# Antibody Fv variants against a Litoreibacter class V aminotransferase

Target, a class V aminotransferase from Litoreibacter (possibly a single domain): MITPTKMTADISICAQPSARDVGLIHTLGFKSILCNRPDGEAIDQSLYEEMRQAAAYSGLKAAYLPIGQDGPTEADVEKLAELVRTLPRPILAYCETGDRCERLINAMMASEV

Starting antibody Fv: VH: QVQLQESGPGLVKPSETLSLTCTVSGFSVSNTYLHWVRQAPGKGLEWLGVIYGTGVPHYNTPFTSRLTISVDTSKNQFSLKLSSVTAADTAVYYCARQFFGALDHWGQGTLVTVSS VL: EIVLTQSPDFQSVTPKEKVTITCRASQSVDDYLHWYQQKPDQSPKLLIKHATELQSGIPSRFSGSGSGTDFTLTINSLEAEDAATYYCQQTYGKTATFGQGTKLEIK

Modelled complex:
């Protein structure tokens, strides 16, 4: 079950979906997925390459911007800002629980002021 | 084509360290969950552990004090070391790749016998 | 530690019959339950992933069902080549386990 939380007009966040959920992500109206979860945190975790392949099959764009437990960094925030400008919208970002995604997006919004 | 191949000594003396290498082709060890599984003669499959790239491995609980799994990205290999072996560690040892959640490719297995 | 218990341990079966093997987990593994076939002197082969998804190249007489703690592998119309040992495996979280195996023999 995917339960997106809207963060901005263009970005929602969620906990880690599986590659099997990507069809539903498309049906919910998202045009891109953004993986903020580093590969290898758990063996029940769909790897970024698995998500990328599923996204391509469903006509979604995928991007990888892994945020470790100690992140985000200023470099991560800059990369997010570029991805938001270039990825088809709306964007669904995910990590393990969504918490790292939230911190990253909040940091980007704070830097825009 | 995805392939995995186990290699190492087929005979190990009790109390010594069993050391095996899995050489892979058709994919990179740095981007994949990689597992070690063993099977004692006439017995079932026993999961030993997993590693993702050069990250921290996760081990089956009885083995946490004796087992080390590591990766050599330059050789596209990953390895198993099991210390202080006994006859109970005699088994066929398999390496396997996890992709889309399950172990989709396995090596042929290599028999390791622990004997004097 | 998640323990998987298979039933039966052994079954002697007649070709063309329906065969059912069960796997029970000691706690929920959602659908992170997979089935493997192993013939004598061979490596295991993936049959079913995520409880119900048939792996590419596996005959459609194999099917899987279940979620949570109770799972079933079914072989509709057994073939002689299906004589093998079958294992369930869970991959929920950070570690995995296998069931003890179910050996099928042909009568």
């Amino acid at each position: 079950m995917i339960t997106p939380t809207k963060m901005t007009a263009d970005i929602s966040i969620c906990a880690q979906p599986s590659a099997r959920d990507v069809g539903l992500i498309h049906t919910l109206g998202f045009k891109s997925i953004l993986c903020n979860r580093p590969d290898g945190e758990a063996i029940d975790q769909s790897l970024y390459e698995e998500m990328r392949q599923a996204a391509a099959y469903s006509g979604l764009k995928a991007a990888y911007l892994p945020i470790g437990q100690d992140g985000p960094t200023e470099a991560d925030v800059e990369k997010l800002a570029e991805l938001v400008r270039t990825l088809p919208r709306p964007i669904l970002a995910y990590c393990e629980t969504g918490d790292r995604c939230e911190r990253l997006i909040n940091a980007m919004m704070a830097s825009e002021v | 084509q995805v392939q995995l191949q186990e290699s190492g000594p087929g005979l190990v003396k009790p109390s010594e360290t069993l050391s095996l290498t899995c050489t892979v082709s058709g994919f990179s060890v740095s981007n994949t969950y990689l597992h070690w599984v063993r099977q004692a003669p006439g017995k079932g499959l026993e999961w030993l552990g997993v590693i993702y790239g050069t990250g921290v491995p996760h081990y089956n609980t009885p083995f946490t004090s004796r087992l080390t799994i590591s990766v050599d990205t330059s050789k596209n290999q990953f390895s198993l070391k099991l210390s202080s072996v006994t006859a109970a560690d005699t088994a066929v040892y398999y390496c396997a790749r996890q992709f889309f959640g399950a172990l989709d490719h396995w090596g042929q297995g290599t028999l390791v016998t622990v004997s004097s | 530690e998640i323990v998987l218990t298979q039933s039966p341990d052994f079954q002697s079966v007649t070709p063309k019959e329906k065969v059912t093997i069960t796997c029970r987990a000691s706690q929920s593994v959602d659908d992170y339950l997979h089935w493997y076939q192993q013939k004598p002197d061979q490596s295991p082969k993936l049959l079913i992933k995520h409880a119900t998804e048939l792996q590419s190249g596996i005959p459609s007489r194999f099917s899987g069902s279940g979620s949570g703690t109770d799972f079933t592998l079914t072989i509709n119309s057994l073939e002689a080549e299906d004589a093998a040992t079958y294992y369930c495996q869970q991959t929920y979280g950070k570690t995995a386990t296998f069931g003890q195996g179910t050996k099928l023999e042909i009568k």

The site centers on a target loop comprising D39, G40, E41, A42, I43 and D44, with L47 nearby. Helices contribute R20, E49, E50 and Q53. Antibody residues are labeled heavy-chain or light-chain, and numbering is sequential along each chain. Every structure and binding outcome described here comes from computational prediction, with none measured.

## Heavy-chain loops around the site

Mutant 1 substitutes N to L at heavy-chain position 31 and Y to R at position 52. It is expected to be a weaker binder than the start. The leucine reaches target E49, while the arginine trades a hydrogen bond to target D39 for a salt bridge and loses contact with G40. The charge pair may not compensate for the ring, though either substitution could be responsible.

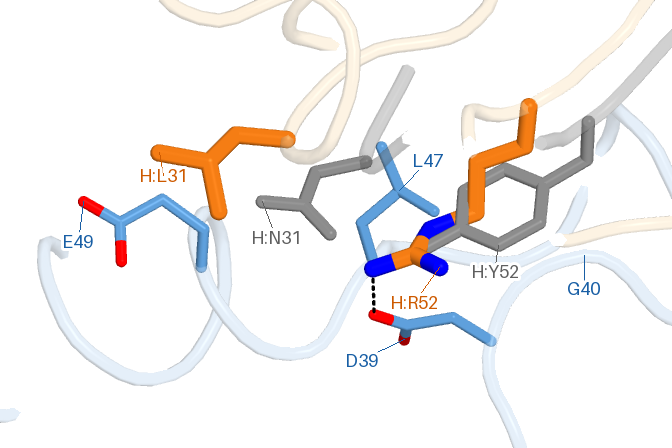
Heavy-chain Y to R at 52 and N to L at 31 near target D39, G40, L47 and E49, with old side chains gray, new ones orange and target residues blue. Throughout, dashed lines are the polar contacts of just the one model drawn; only those that persist from model to model count as bonds in the text.

Mutant 2, with Y to L at heavy-chain position 52 and P to T at position 57, is expected to be a stronger binder and becomes the best design so far. Leucine rests against target D39 and L47 without the hydrogen bond, and position 57 has no stable contact before or after. Heavy-chain V56 and H58 now engage target G40, which may explain the gain.

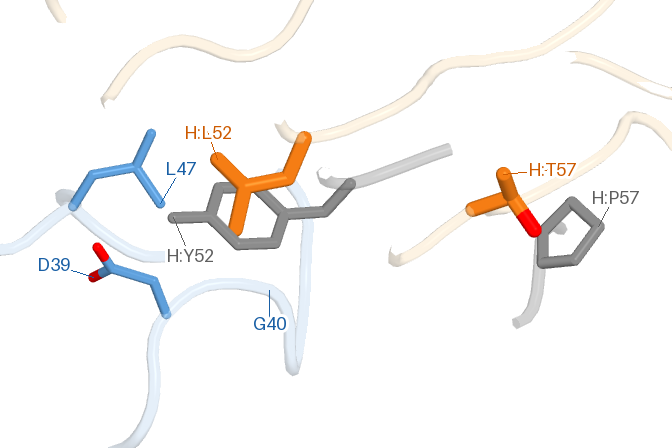
Heavy-chain Y to L at 52 and P to T at 57, with target D39, G40 and L47.

Mutant 3 adds A to G at heavy-chain position 102. A stronger binder is expected, and the substitution carries forward. Neither residue holds a contact with the target, but heavy-chain F99 gains contact with target E49 and E50. Glycine may let CDR-H3 settle against that helix.

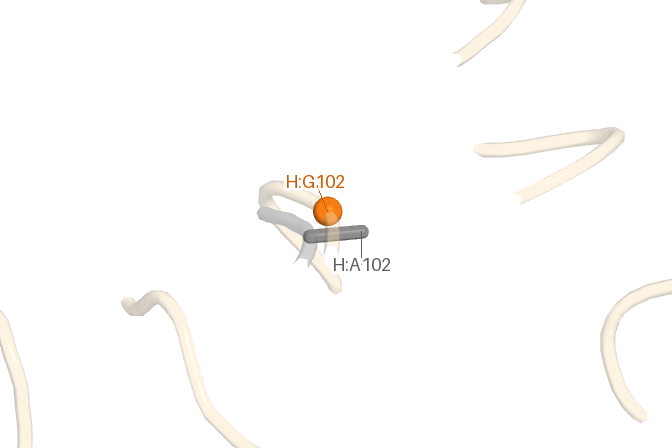
Heavy-chain A to G at 102, with no target residue close enough to draw.

## The light chain beside the target loop

Mutant 4 changes K to F at light-chain position 94 and is expected to bind more weakly than the best design so far. The ring touches target E41 as well as A42, but light-chain G93 loses its backbone hydrogen bond to target D44. A hydrophobic ring may suit this acidic stretch less well than lysine.

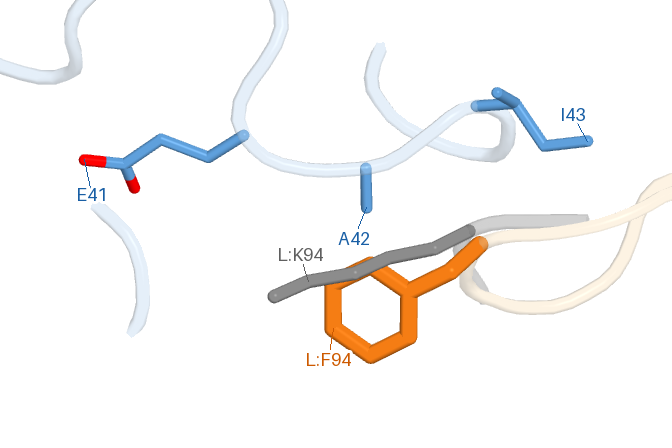
Light-chain K to F at 94, beside target E41, A42 and I43.

Mutant 5, Y to R at light-chain position 32, is also expected to be a weaker binder. A salt bridge with target D44 replaces the hydrogen bond to its backbone. The arginine also lies near target R20, where repulsion may offset that attraction.

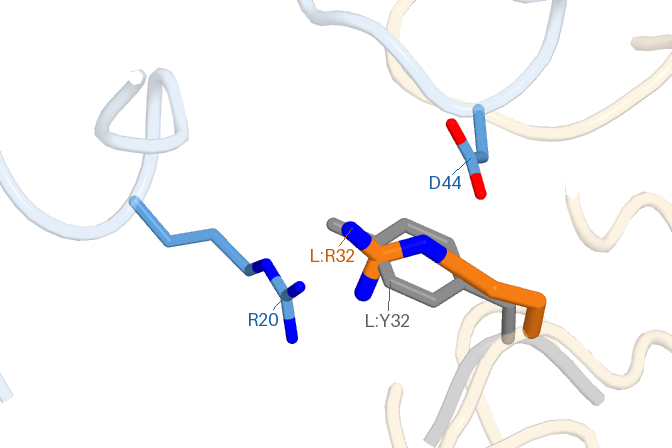
Light-chain Y to R at 32, with target R20 and D44.

## The target loop and flanking helices

Mutant 6 combines F to P at heavy-chain position 99 with T to I at light-chain position 91. The expected result is a much weaker binder. Proline gives up the ring's packing against target E49, E50 and Q53, and heavy-chain F100 loses its backbone hydrogen bond to E50. The isoleucine still meets target I43, so proline is the likelier cause.

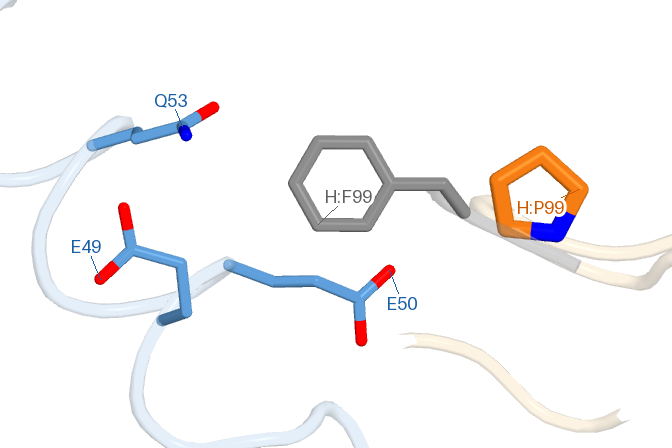
Heavy-chain F to P at 99, facing target E49, E50 and Q53.

Mutant 7 substitutes Y to I at heavy-chain position 33 and is expected to be a far weaker binder. Tyrosine hydrogen-bonds to the backbone of target A42 and Q45 and lies against A42, I43 and L47. Isoleucine retains only L47, and heavy-chain L52 also comes away from target D39 and L47.

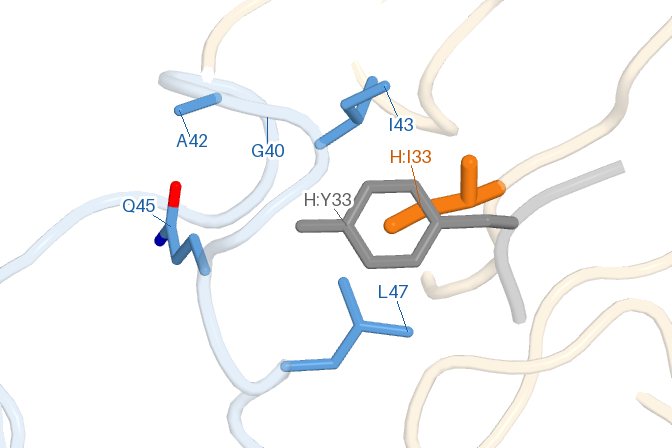
Heavy-chain Y to I at 33, with target A42, I43, Q45 and L47.

Mutant 8 pairs V to F at heavy-chain position 56 with Y to N at light-chain position 92. Much weaker binding is expected. Their own contacts do not explain it: the first position still meets target G40 and the second still grazes D44. The cost may be indirect, as heavy-chain Y33 and H58 lose hydrogen bonds to the target backbone.

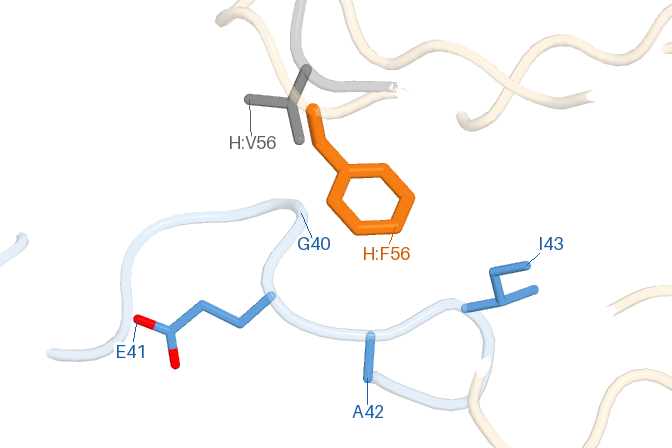
Heavy-chain V to F at 56, near target G40 through I43.

Mutant 9 has Y to F at light-chain position 32 and H to D at position 50, and is expected to be a weaker binder. Phenylalanine stays against target D44 but lacks the hydroxyl that bonds to its backbone. Aspartate touches target R20, as histidine does, without forming a compensating salt bridge.

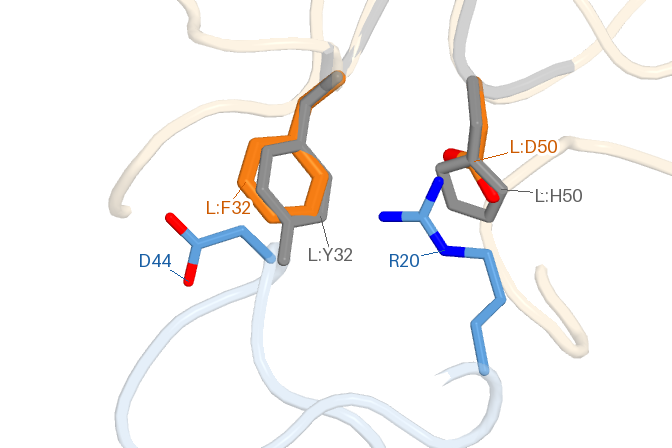
Light-chain Y to F at 32 and H to D at 50, with target R20 and D44.

With Y to N at heavy-chain position 33, mutant 10 is expected to be a much weaker binder. Asparagine is polar but apparently too short to reproduce tyrosine's hydrogen bonds, and it only brushes the loop. Heavy-chain L52 again leaves target D39 and L47.

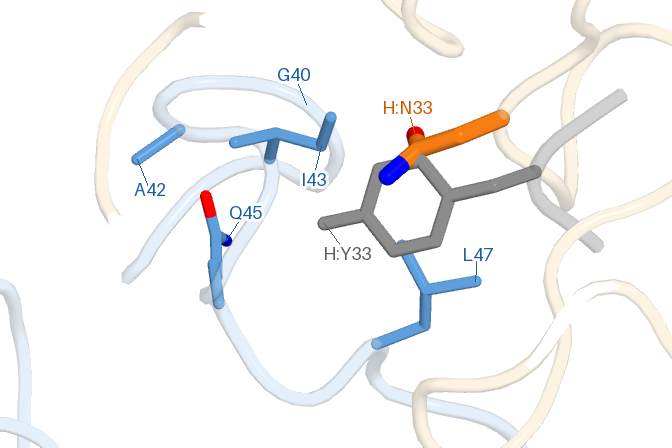
Heavy-chain Y to N at 33, with target G40, A42, I43, Q45 and L47.

Mutant 11 carries Y to D at heavy-chain position 33 and F to L at position 100. It too is expected to bind far more weakly. Aspartate scarcely reaches target I43 and brings negative charge toward an acidic loop. Leucine loses the ring's contacts with target A19, E50 and Q53, the backbone hydrogen bond to E50 disappears, and the antibody shifts on the target.

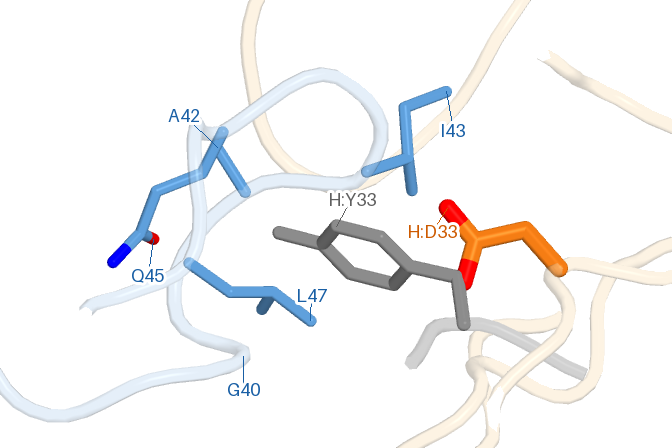
Heavy-chain Y to D at 33, near target A42, I43, Q45 and L47.

Mutant 12 changes H to Y at heavy-chain position 58 and H to Q at light-chain position 50. Expected binding is about the same, and neither is kept. Tyrosine preserves the hydrogen bond to target G40, bonds to the E41 backbone and touches I43, while glutamine stays against R20. Losses at heavy-chain Y33, L52 and F99 may cancel the gains.

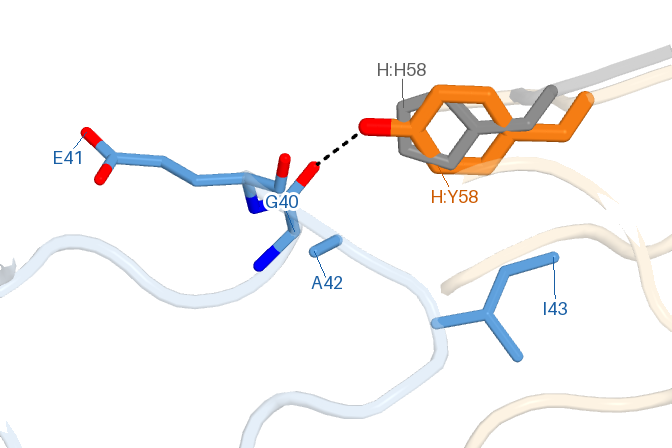
Heavy-chain H to Y at 58, beside target G40 through I43.

## Heavy-chain residues around target G40 and L47

Mutant 13 combines Y to G at heavy-chain position 33 with L to Y at position 52. It is expected to be a stronger binder and becomes the best design so far. Glycine gives up the hydrogen bonds to the loop, and the new tyrosine covers target G40 and L47. Heavy-chain W47 and V50 now reach target I43, and heavy-chain T54 bonds to the target D39 backbone. The space at 33 may let the loop sit closer to CDR-H2, provided a ring at 52 supports it.

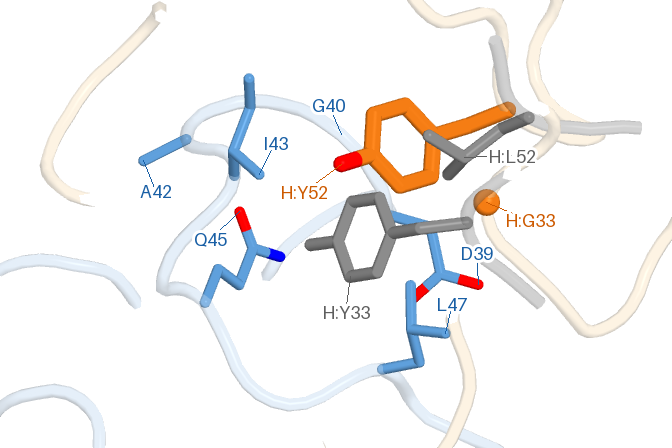
Heavy-chain Y to G at 33 and L to Y at 52, with target D39, G40, I43 and L47.

Mutant 14, with Y to F at heavy-chain position 52 and T to S at light-chain position 95, is expected to be a comparable binder and is not kept. Phenylalanine retains target G40 and L47 and adds I43, suggesting that the hydroxyl is dispensable here. Serine, like threonine, only skims target I43.

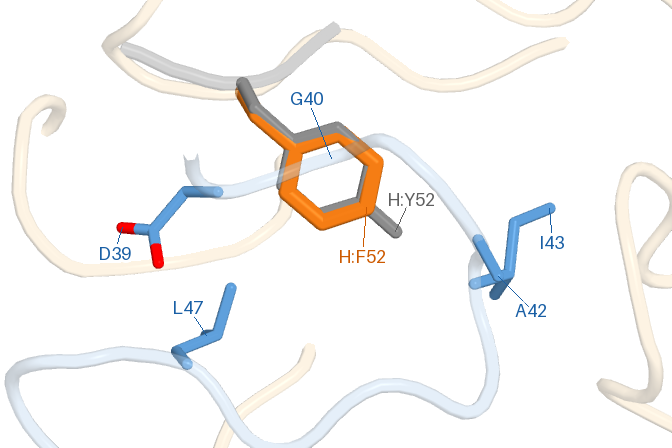
Heavy-chain Y to F at 52, with target G40, I43 and L47.

Mutant 15 makes the substitutions G to Y at heavy-chain position 33 and F to S at position 99. A far weaker binder is expected. Tyrosine bonds to the backbone of target G40 and A42, but heavy-chain W47 leaves target I43 and heavy-chain T54 loses its hydrogen bond. Serine forfeits nearly all the ring's contact with the helix, so both changes may contribute.

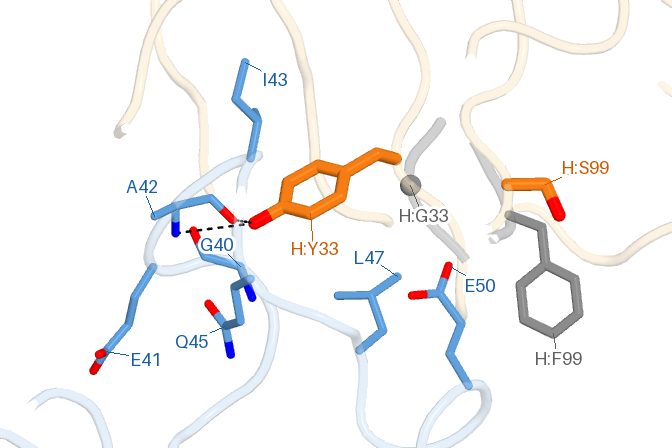
Heavy-chain G to Y at 33 and F to S at 99, with target G40, A42, I43, L47 and E50.

Mutant 16 has S to R at heavy-chain position 30 and Y to L at position 52, and is expected to bind much more weakly. Serine grazes target D39, whereas arginine finds no lasting partner. Leucine touches target G40 and I43 but loses L47. Comparison with mutant 2 suggests that leucine may serve beside heavy-chain Y33 yet be too small beside glycine, although it is never tested alone.

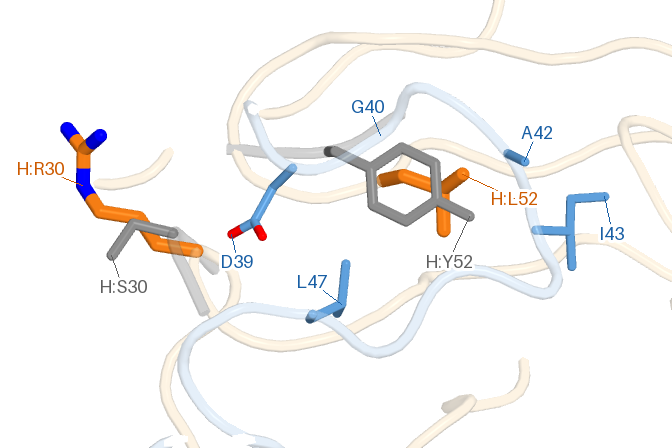
Heavy-chain S to R at 30 and Y to L at 52, near target D39, G40, I43 and L47.

## The helix at target E49

Mutant 17 pairs F to W at heavy-chain position 99 with H to Y at light-chain position 50. Expected binding is essentially unchanged, and the pair is set aside. Tryptophan keeps target E49, E50 and Q53 and extends to L47. Tyrosine stays against target R20, but light-chain E53 loses its salt bridge there, possibly balancing the added packing.

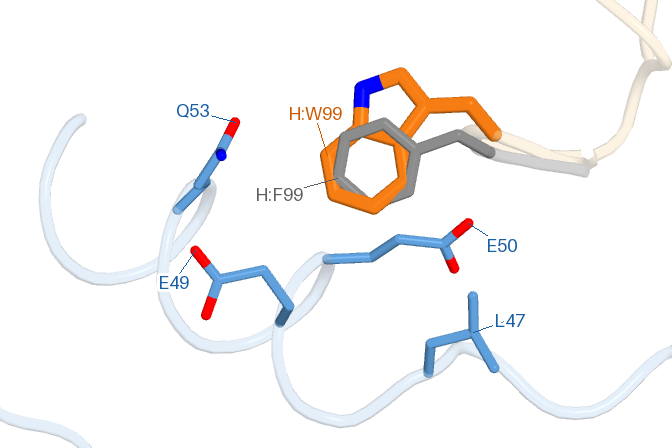
Heavy-chain F to W at 99, facing target L47, E49, E50 and Q53.

Mutant 18, N to K at heavy-chain position 31, is expected to bind about as well as the best design so far and is not adopted. Lysine rests against target E49 just as asparagine does, forming no salt bridge despite the opposite charges.

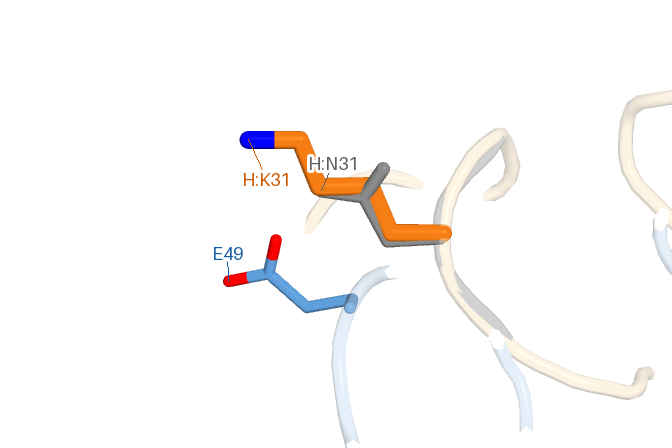
Heavy-chain N to K at 31, beside target E49.

## The whole interface

The best design overall is mutant 13: VH: QVQLQESGPGLVKPSETLSLTCTVSGFSVSNTGLHWVRQAPGKGLEWLGVIYGTGVTHYNTPFTSRLTISVDTSKNQFSLKLSSVTAADTAVYYCARQFFGGLDHWGQGTLVTVSS VL: EIVLTQSPDFQSVTPKEKVTITCRASQSVDDYLHWYQQKPDQSPKLLIKHATELQSGIPSRFSGSGSGTDFTLTINSLEAEDAATYYCQQTYGKTATFGQGTKLEIK

It is expected to be a much stronger binder than the start. Its net substitutions are all in the heavy chain: Y to G at position 33, P to T at position 57 and A to G at position 102.

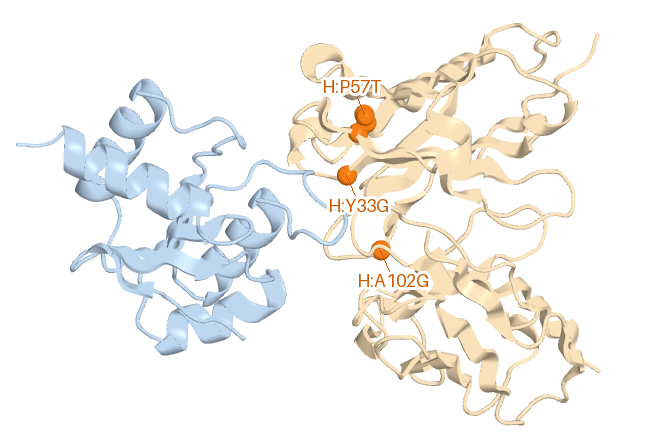
The final complex, with the target pale blue, the antibody pale orange and side chains that differ from the start as orange spheres.

The predictions favor packing and hydrogen bonds to the backbone of this acidic loop. Heavy-chain W47, V50 and H58 and light-chain T91 surround target I43, while heavy-chain T54, H58 and Q98 and light-chain T91 and G93 bond to the loop's backbone. Heavy-chain positions 33 and 52 are best chosen together: glycine at 33 with tyrosine or phenylalanine at 52 ranks highest, whereas leucine at 52 appears to need tyrosine at 33.

Against target E49, E50 and Q53, the predictions favor aromatic side chains at heavy-chain 99 and 100, with glycine at 102. In the light chain, they favor keeping Y32 against target D44, and D31 and E53 paired with target R20. They argue against small residues at heavy-chain 99, phenylalanine at light-chain 94, and leaving both heavy-chain 33 and 52 without a ring. Charge matching alone is a poor guide here, since no mutant that adds a charged side chain improves predicted binding.